The target is a DUF3757 domain-containing protein from Pseudomonas, and the binder is a nanobody; residues in both are numbered sequentially along the chains shown.

Target sequence: MRTLAHSLPLGTGLKATWVPLLLASLIACTTGTHLPNAIGMCPGVRSIEQVKQQEGYSYYAISPGGGWSGENPQAQEHYLKGLVFESAAILTVAQSPTRPEYHFVACDYVGPEPLAFLRLAKHFPDRPRAVGPNWTAQDYCEADSVEECQFTVLNPLP

Starting nanobody sequence: QVQLQESGGGLVQAGGSLRLSCKASGIDVRFFPITWYRQAPGKERELVALIVFKKKIYTVDSVKGRFTISRDNVQNTVYLEMNNLKPEDTAVYYCNAKFDVDDFDYWGQGTQVTVSS

This is the structural model for those sequences.
């Protein structure tokens, strides 16, 4: 019965869906998926959260992209709302006997109080590339807003 | 590679002056918090002074008015100018750079300051 065989070619050929299609999908996902480079920037101050520590505060930002963290053992609770973005840096820590080379972006914020400063950092598997005219040749960026210190994220991570 | 090298310590009479230097390499001192700590015999290491972005400075009350922290961006060096030194200022002085939040700080080897009465 051609009509029944035609209406069930994948019904009886669902064996092809259980191996070749799944393998092809997995291979296509692994081989055809090179994530495009993304534009990154430092967290805006309003996206920074603080957590009381035994000494001072720790700080986190979930956006943009998550994974931003830092601490100030000298901080008081009110410092956060007075923070203003100051600068960013793209940095590499050279390999040592105890760890491999890694890369990070540092985002620096200052407030009015003498000890009101914060560095947030996020690690990247590949060194980000500076974007825009406010970056020095040494990958430092001093600007009034996080949008003026953008960078390209290679092979982005979650 | 990040390195910090202190110099300028020594023996001085009470009331005297010294200038400590922390020369950095592998970082630009404009973009890193640089802190002077000291450790006297039998005591815990304590913060003395720090300098961050746009010459934002802090000194502890016990040395305020006597110690001055400054930065030379051309020499890539942070200084601690110590005036009117007292015997209680006797310690090993260290400079520190907070490089990464999830990794180690960079420390110099320390420089001895001895103030005789």
């Amino acid at each position: 019965m051609r009509t029944l065989a035609h209406s069930l070619p994948l019904g009886t050929g669902l064996k092809a869906t259980w191996v070749p299609l799944l393998l092809a999908s997995l291979i296509a996902c692994t081989t055809g998926t090179h994530l495009p480079n993304a534009i990154g920037m430092c967290p805006g101050v309003r996206s920074i959260e603080q957590v009381k520590q035994q000494e001072g505060y720790s700080y986190y930002a979930i956006s943009p992209g998550g994974g931003w963290s830092g601490e100030n053992p000298q901080a008081q609770e009110h410092y956060l709302k007075g923070l203003v973005f100051e600068s960013a840096a793209i940095l590499t820590v050279a390999q040592s006997p105890t760890r491999p080379e890694y890369h990070f972006v540092a985002c620096d914020y200052v407030g009015p109080e003498p000890l009101a400063f914060l560095r947030l950092a996020k690690h990247f598997p590949d060194r980000p590339r500076a974007v825009g005219p406010n970056w020095t040749a040494q990958d430092y960026c001093e600007a009034d807003s996080v949008e003026e210190c953008q960078f390209t994220v290679l092979n982005p991570l979650p | 590679q990040v390195q910090l090298q202190e110099s300028g310590g020594g023996l001085v009479q009470a009331g005297g002056s010294l200038r400590l230097s922390c020369k950095a390499s592998g970082i630009d001192v404009r973009f890193f918090p640089i802190t002077w700590y000291r450790q006297a015999p039998g005591k815990e290491r304590e913060l003395v002074a720090l300098i961050v972005f746009k010459k934002k400075i802090y000194t502890v009350d016990s040395v305020k008015g006597r110690f001055t922290i400054s930065r030379d961006n051309v020499q890539n060096t942070v200084y601690l100018e110590m005036n009117n030194l007292k015997p209680e200022d006797t310690a090993v002085y260290y400079c520190n750079a907070k490089f990464d939040v999830d990794d180690f700080d960079y420390w110099g080897q320390g420089t001895q300051v001895t103030v005789s009465s």

Every structure and outcome here is computed, with the binding verdicts resting on interface scores from predicted structures, so whether any of these designs really binds is unknown.

The first candidate makes two swaps in the starting nanobody: Phe31→Tyr/Leu50→Ile. The first adds a hydroxyl to an aromatic ring in CDR1; the second reshapes a greasy side chain in CDR2. Does the pair help?

Result: this is a better predicted binder. Tyr31 still lies against the target's Tyr140, and its backbone keeps a hydrogen bond to Arg119, though contact with Ser87 goes. Ile50 gives up Phe117 and only grazes Leu115. The contacts don't explain the gain, and the two swaps can't be separated. Both carry forward.

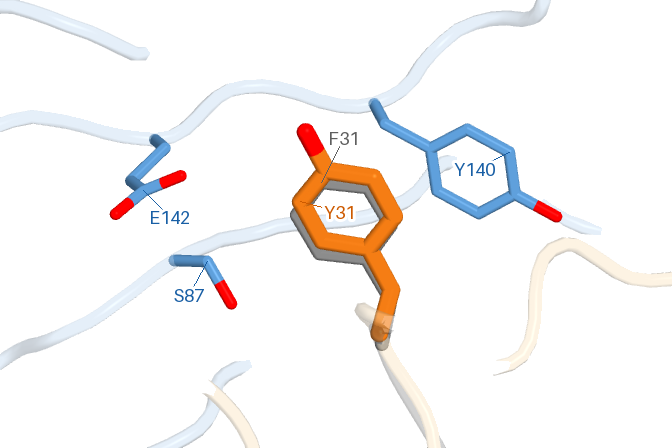
Phe31→Tyr, with the old side chain in gray, the new one in orange and the target's Ser87, Tyr140 and Glu142 in blue. The close-ups each come from a single predicted structure, whose polar contacts are dashed; the text follows the consensus of the predictions, so the two can differ.

Next, Lys54→Val/Phe99→Leu trades a charged CDR2 side chain for a small greasy one, and a CDR3 aromatic ring for a branched chain. What happens to predicted affinity?

Result: the candidate is expected to reduce affinity. Lys54 formed a salt bridge with the target's Glu142 and lay along Glu86; Val54 just brushes both. Phe99 sat among Leu91, Val93 and Phe104, whereas Leu99 has only slight contact with Phe104 and Arg119. Valine has no charge to offer the two glutamates, a likely part of the loss, but the pair leaves the blame shared. Neither swap is kept.

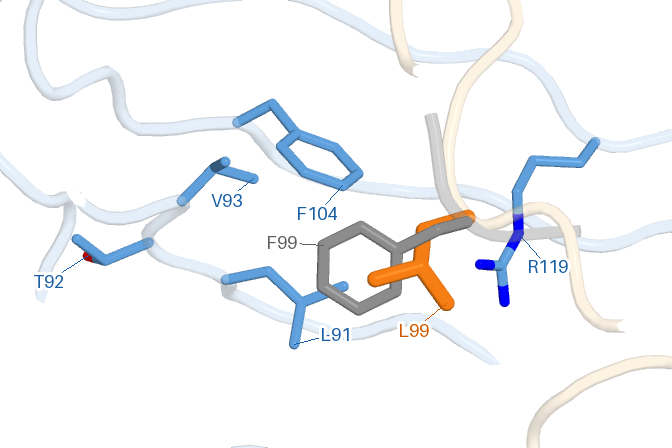
Phe99→Leu near the target's Leu91, Val93, Phe104 and Arg119.

Val29→Ile adds a single carbon to a greasy CDR1 side chain. Can so small a swap matter?

Result: yes, it is computed to be favorable. Yet neither Val29 nor Ile29 has a steady contact with the target, and the one recorded change elsewhere is a loss, binder Val101 against target Ser69. An indirect effect within the nanobody is possible, but the contacts don't show one. Ile29 joins the best design so far.

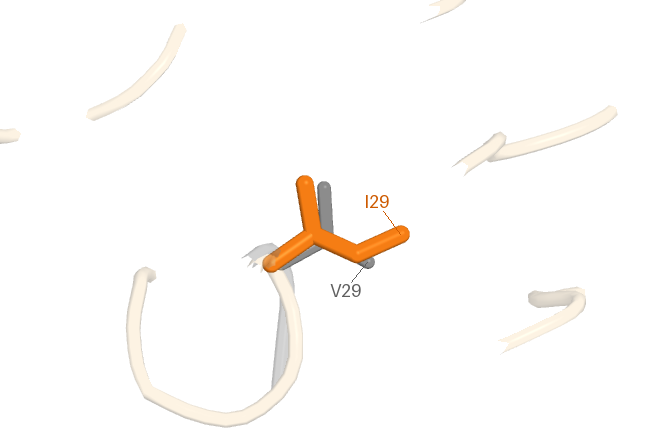
Val29→Ile, with no target residue close enough to be drawn.

Phe53 sits in CDR2. Phe53→Tyr keeps the ring and adds a hydroxyl. Is the extra polar group welcome?

Result: the swap is expected to hurt, and by a large margin. Phe53 lay against the target's Glu86, Ser87, Asp108 and Val110. Tyr53 keeps all but Ser87 and even gains a hydrogen bond to Asp108, while binder Phe104 loses Arg99. One inference is that a polar hydroxyl costs more in this partly greasy setting than its new bond repays. Phe53 stays.

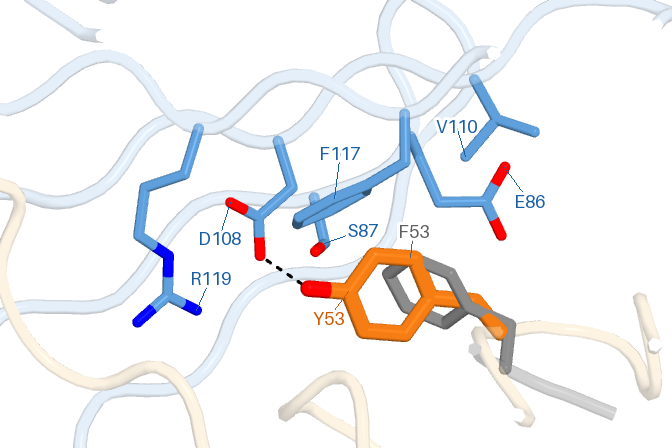
Phe53→Tyr beside the target's Glu86, Ser87, Asp108, Val110, Phe117 and Arg119.

Lys56→Gln, also in CDR2, removes a positive charge but leaves a long polar side chain. Does the charge matter here?

Result: predicted affinity is essentially unchanged. Lys56 hydrogen-bonds to the backbone of the target's Gly111, Pro112 and Glu113 and rests on Val110 and Pro114. Gln56 keeps both packing contacts and bonds to the backbone of Gly111, Glu113 and Pro114. Reaching those backbone groups seems to matter more than carrying a charge. With no gain, Lys56 remains.

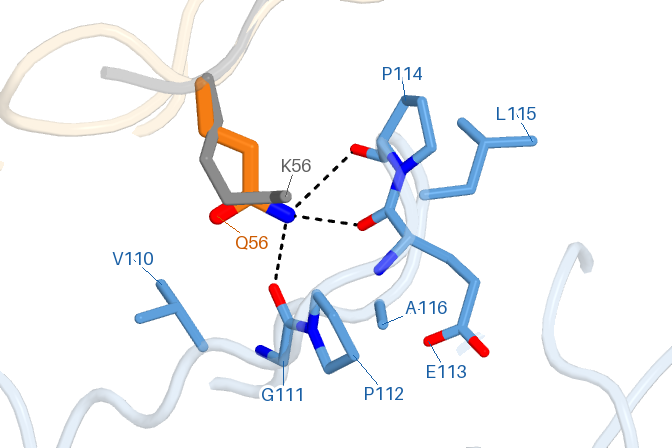
Lys56→Gln along the target's stretch from Val110 to Ala116.

Two CDR1 positions change together in Arg30→Phe/Pro33→Lys: a charged chain becomes an aromatic ring, and a rigid proline becomes a long, charged lysine. Better or worse?

Result: the candidate is a better predicted binder. Arg30 had no steady contact, whereas Phe30 lies against the target's Tyr140, a plausible pairing of two aromatic rings. Lys33 still touches Phe117, as Pro33 did. The whole pose also shifts: Tyr31 moves from Tyr140 to Ala89 and Leu91, Phe53 gains Phe117, and Asp28 loses Tyr140. Credit therefore can't be assigned to one swap. Both carry forward.

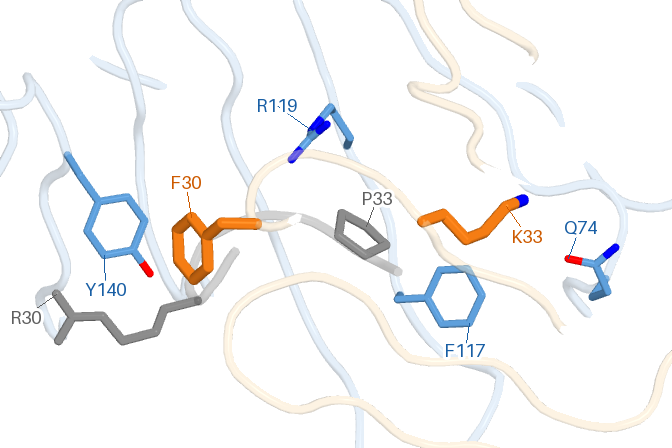
Arg30→Phe and Pro33→Lys near the target's Gln74, Phe117, Arg119 and Tyr140.

Lys54 returns, this time alone: Lys54→Pro replaces a long charged chain with a compact, rigid ring. Can CDR2 absorb that?

Result: the swap is computed to be strongly unfavorable. Lys54 held a salt bridge with the target's Glu142 and a backbone hydrogen bond to Glu86. Pro54 merely rests on Glu86, and neighboring Phe53 drops Val110, Phe117 and Leu118. Losing the positive charge beside two acids probably contributes. Lys54 stays.

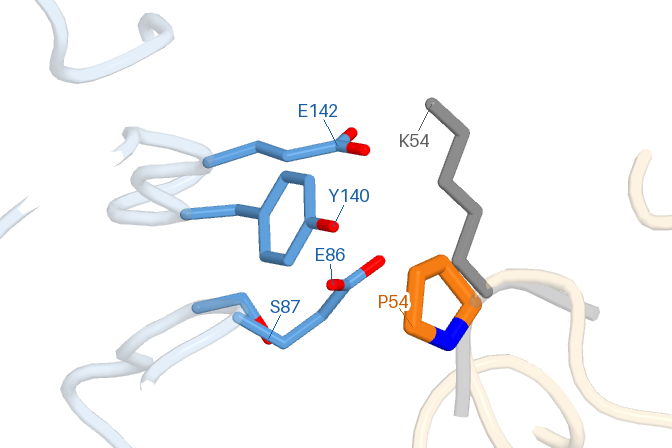
Lys54→Pro near the target's Glu86, Ser87, Tyr140 and Glu142.

Lys54→Thr/Lys56→Gln makes two CDR2 lysines neutral at once, with a short polar chain at 54 and a longer one at 56. How does this candidate fare?

Result: it is a poorer predicted binder. Thr54 touches the target's Glu86 and Asp108 but loses the salt bridge with Glu142, which Lys55 now picks up. Gln56 keeps Val110 and backbone hydrogen bonds, yet loses Pro114 and Phe117 as packing partners. Phe53 also lets go of Val110 and Phe117. Gln56 was neutral alone in an earlier background, so Thr54 is the likelier culprit, though not a proven one. Both lysines remain.

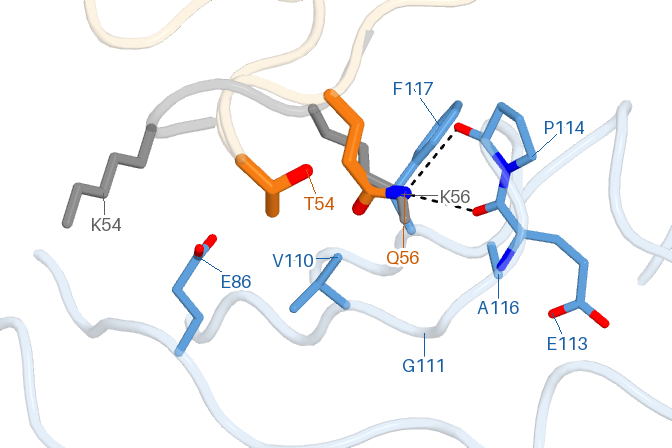
Lys54→Thr and Lys56→Gln near the target's Glu86, Val110, Gly111, Glu113, Pro114, Ala116 and Phe117.

In CDR3, Phe99→Tyr/Val101→Ile adds a hydroxyl to one side chain and a carbon to the other. Does the loop gain from either?

Result: the pair is expected to reduce affinity. Phe99 lay against the target's Leu91, Phe104 and Arg119; Tyr99 keeps Phe104, picks up Leu4 and loses the other two. Ile101 holds the same partners as Val101, Arg119 and Ala121. The added polarity at 99 may be unwelcome near greasy residues, but the swaps were not tested apart. Phe99 and Val101 stay.

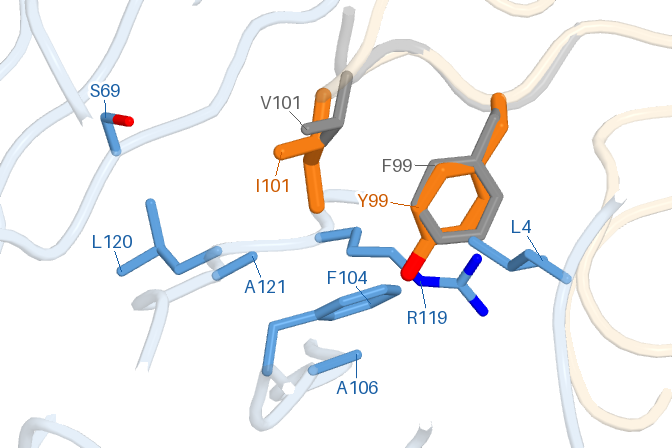
Phe99→Tyr and Val101→Ile near the target's Leu4, Phe104, Arg119 and Ala121, with the old binder laid onto the new pose.

Phe53→Ile/Tyr58→Leu swaps two CDR2 aromatics for branched greasy chains. Is greasiness enough without the rings?

Result: apparently not, as this candidate is a far poorer predicted binder. Phe53 spanned the target's Asp108, Val110, Phe117, Leu118 and Arg119, while Ile53 reaches only Phe117. Leu58 keeps Pro114 and Leu115, as Tyr58 had. Lys33, Ile50 and Lys56 all lose Phe117, despite new contacts at the target's Arg2 and His6. The smaller side chain at 53 plausibly covers too little, though the swaps came together. Both aromatics stay.

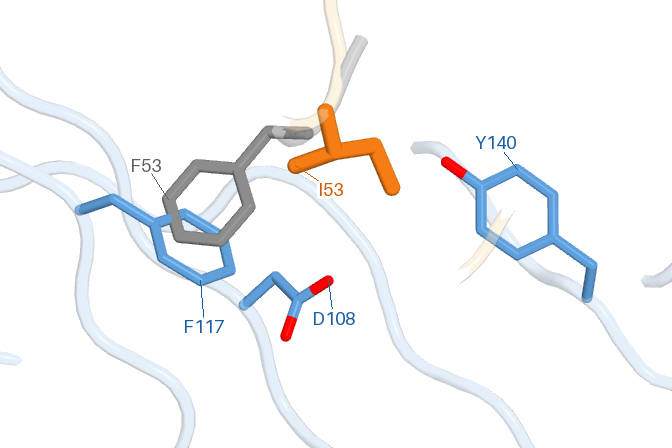
Phe53→Ile near the target's Asp108, Phe117 and Tyr140, with the old binder laid onto the new pose.

Phe30→Ser/Asp102→Ser puts small, neutral serines in CDR1 and CDR3, replacing a ring and an acid. What is the cost or benefit?

Result: the candidate is expected to hurt binding. Ser30 has no steady contact, so the packing on the target's Tyr140 is gone. Asp102 hydrogen-bonded to the target's Tyr102 and His123, but Ser102 has only a faint touch with Tyr102. Serine is probably too small to replace either side chain, and how the loss divides is unknown. Phe30 and Asp102 remain.

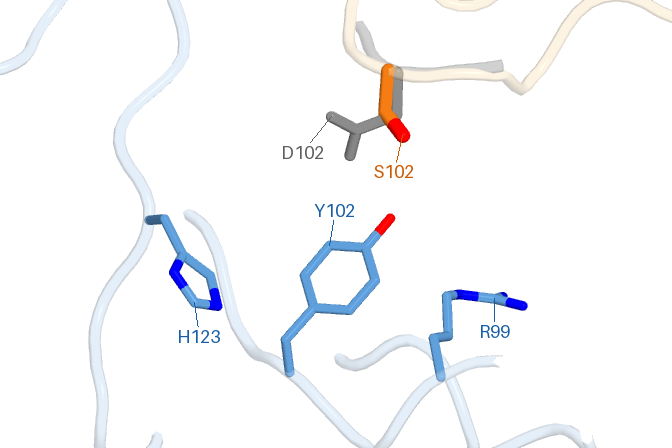
Asp102→Ser near the target's Arg99, Tyr102 and His123.

Phe99→Leu appears again, now by itself and in the updated background. Does the branched chain suit CDR3 here?

Result: it is computed to be favorable. Leu99 gives up the target's Leu91 but stays on Phe104, and its backbone now hydrogen-bonds to Arg119. Around it, binder Val101 gains target Phe104, and binder Phe104 gains target Arg99 and Tyr102. A smaller greasy chain may let the loop settle better. The earlier loss with Val54 therefore doesn't condemn Leu99, which carries forward.

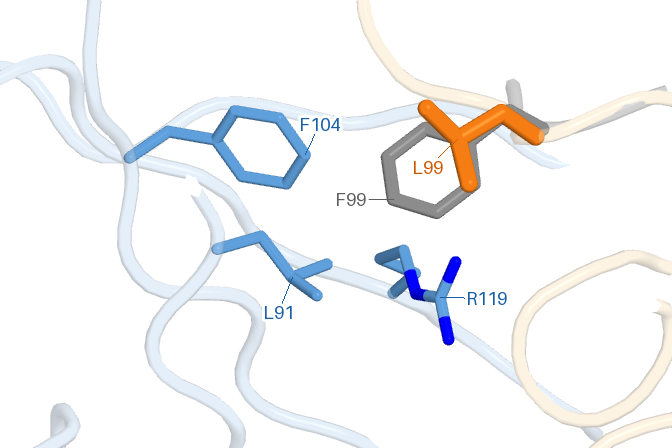
Phe99→Leu near the target's Leu91, Phe104 and Arg119.

Phe30→Ile/Lys33→His returns to CDR1, exchanging a ring for a branched chain and a lysine for a histidine. Do these substitutes serve?

Result: the pair is expected to reduce affinity greatly. On paper little is lost: Ile30 still meets the target's Tyr140, His33 still meets Phe117, and Tyr31 gains contacts with Gln138 and Tyr140. Only Ile50 loses Phe117. The contacts don't account for so large a drop, nor say which swap drives it. Phe30 and Lys33 stay.

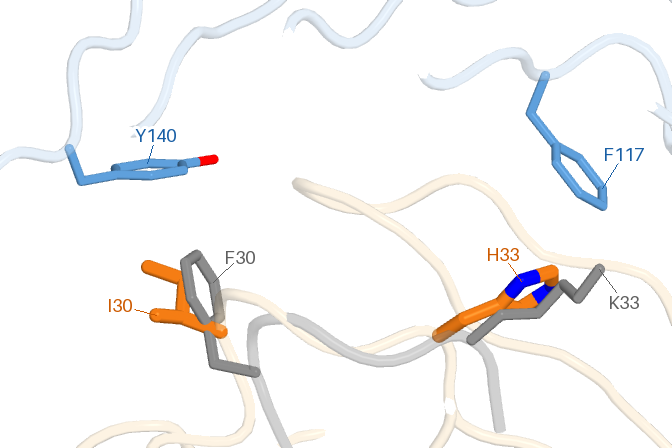
Phe30→Ile and Lys33→His near the target's Phe117 and Tyr140.

Tyr58→Phe/Leu99→Gln removes a hydroxyl in CDR2 and introduces a polar amide in CDR3. Where does that leave the design?

Result: much worse off, as a far poorer predicted binder. Phe58 rests on the target's Pro114 and Leu115 just as Tyr58 did. Gln99 stays against Phe104, but the backbone hydrogen bond to Arg119 disappears. A polar chain is probably a poor match for greasy Phe104, though the pairing leaves Phe58 under some suspicion too. Tyr58 and Leu99 are retained.

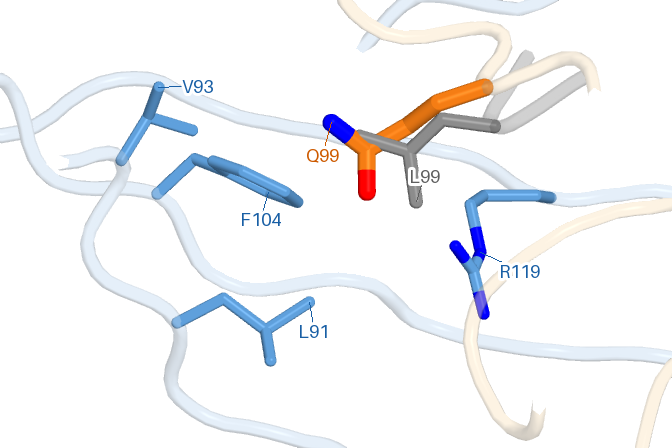
Leu99→Gln near the target's Leu91, Val93, Phe104 and Arg119.

Lys56→Asn offers the same kind of amide as glutamine on a shorter chain. Is length important at this position?

Result: the swap is computed to be unfavorable. Lys56 packed on the target's Val110, Pro114 and Phe117 and hydrogen-bonded to the backbone of Gly111 and Glu113. Asn56 loses those bonds and barely meets Glu86 and Val110. Since longer Gln56 was neutral when tested alone, short reach is the natural inference. Lys56 stays.

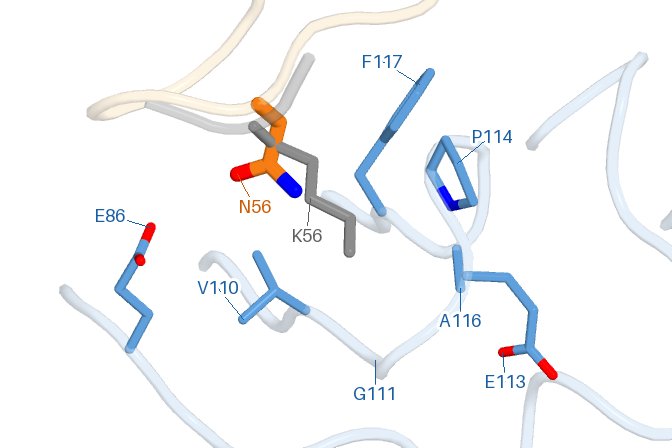
Lys56→Asn near the target's Glu86, Val110, Gly111, Glu113, Pro114, Ala116 and Phe117.

Phe53→Tyr gets a second look, because the pose has shifted since its first test. Does the hydroxyl fit now?

Result: the swap still gives a poorer predicted binder, though the drop is less severe than before. Tyr53 keeps the target's Asp108, Leu118 and Arg119 and gains a hydrogen bond to the backbone of Arg119, but loses greasy Val110 and Phe117. Again, a new polar bond doesn't seem to repay the disturbed packing. Phe53 stays.

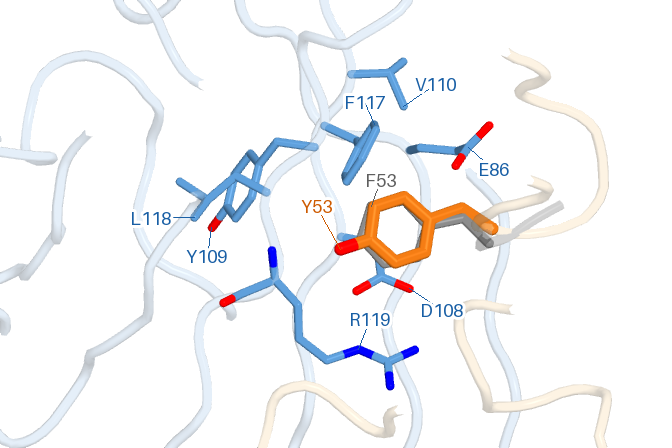
Phe53→Tyr near the target's Asp108, Val110, Phe117, Leu118 and Arg119.

Lys54→Asn tests a short, neutral side chain that can still hydrogen-bond. Can that stand in for a charge?

Result: the swap is expected to hurt badly. Asn54 does hydrogen-bond to the target's Glu86 and Glu142, but the salt bridge with Glu142 is gone, and Phe53 loses Val110 and Phe117. Beside two acids, neutral hydrogen bonds look like a weak substitute for positive charge. Lys54 stays.

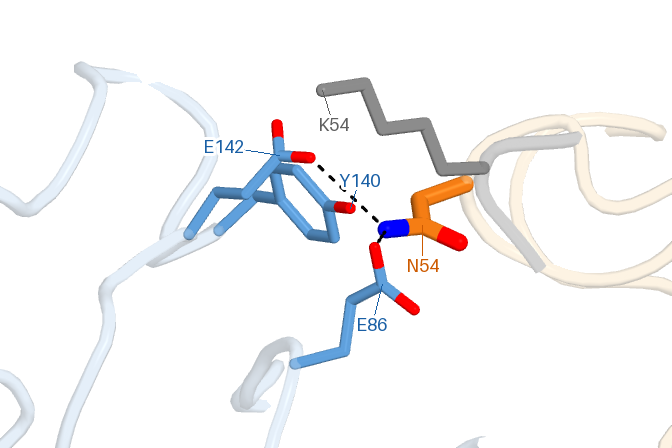
Lys54→Asn near the target's Glu86, Tyr140 and Glu142.

Phe53→Leu/Leu99→Val shrinks one greasy side chain in CDR2 and another in CDR3. Is there room to trim?

Result: the candidate is computed to be strongly unfavorable. Leu53 keeps only Asp108 of Phe53's five target partners. Val99 merely skims its surroundings and loses the backbone hydrogen bond to Arg119. New contacts at Glu71, His123 and Tyr140 don't make up for this. Lost greasy bulk is a reasonable explanation, shared between the two positions. Neither swap is kept.

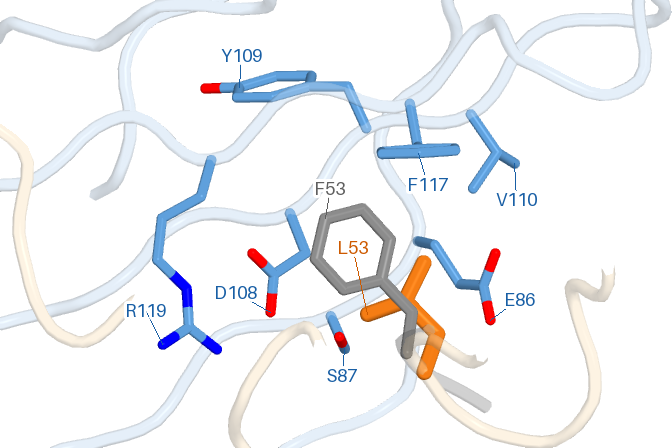
Phe53→Leu near the target's Asp108, Val110, Phe117 and Arg119.

The overall best design carries Val29→Ile/Arg30→Phe/Phe31→Tyr/Pro33→Lys/Leu50→Ile/Phe99→Leu, and is a far better predicted binder than the starting nanobody.

Best design sequence: QVQLQESGGGLVQAGGSLRLSCKASGIDIFYFKITWYRQAPGKERELVAIIVFKKKIYTVDSVKGRFTISRDNVQNTVYLEMNNLKPEDTAVYYCNAKLDVDDFDYWGQGTQVTVSS

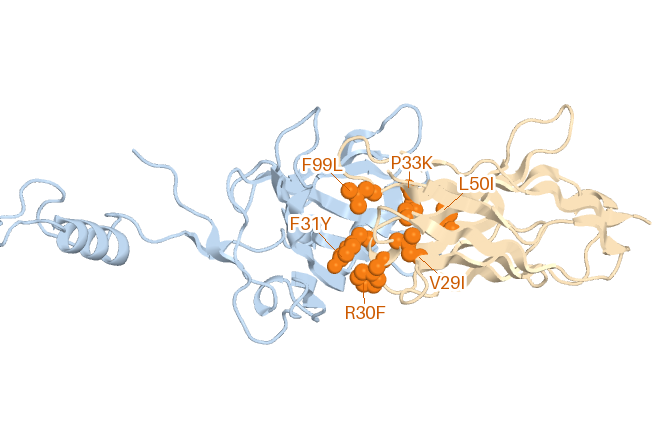
The whole complex, with the target in pale blue, the binder in pale orange and the side chains that differ from the start as orange spheres.

What does this target want from a binder? The predictions favor a large, purely greasy ring at 53, set against Val110, Phe117 and Leu118: tyrosine fails twice alone, and isoleucine and leucine fail in pairs. They favor lysine at 54, facing Glu86 and Glu142; every neutral replacement loses, two of them tested alone. Position 56 needs a long polar chain that reaches the backbone around Gly111 and Glu113, so lysine or glutamine serves and asparagine falls short.

At 99, leucine is favored beside Phe104, while polar or smaller replacements do poorly, though only in pairs. More tentatively, the predictions support Phe30 against Tyr140, Lys33 by Phe117, Tyr58 on Pro114 and Leu115, and Asp102 near Tyr102 and His123, since these were tested only in combination. The things to avoid are hydroxyls added to the greasy patch, lost charge opposite the glutamates and shortened side chains at 53 and 56. Ile29 is a reminder that a helpful swap need not touch the target at all.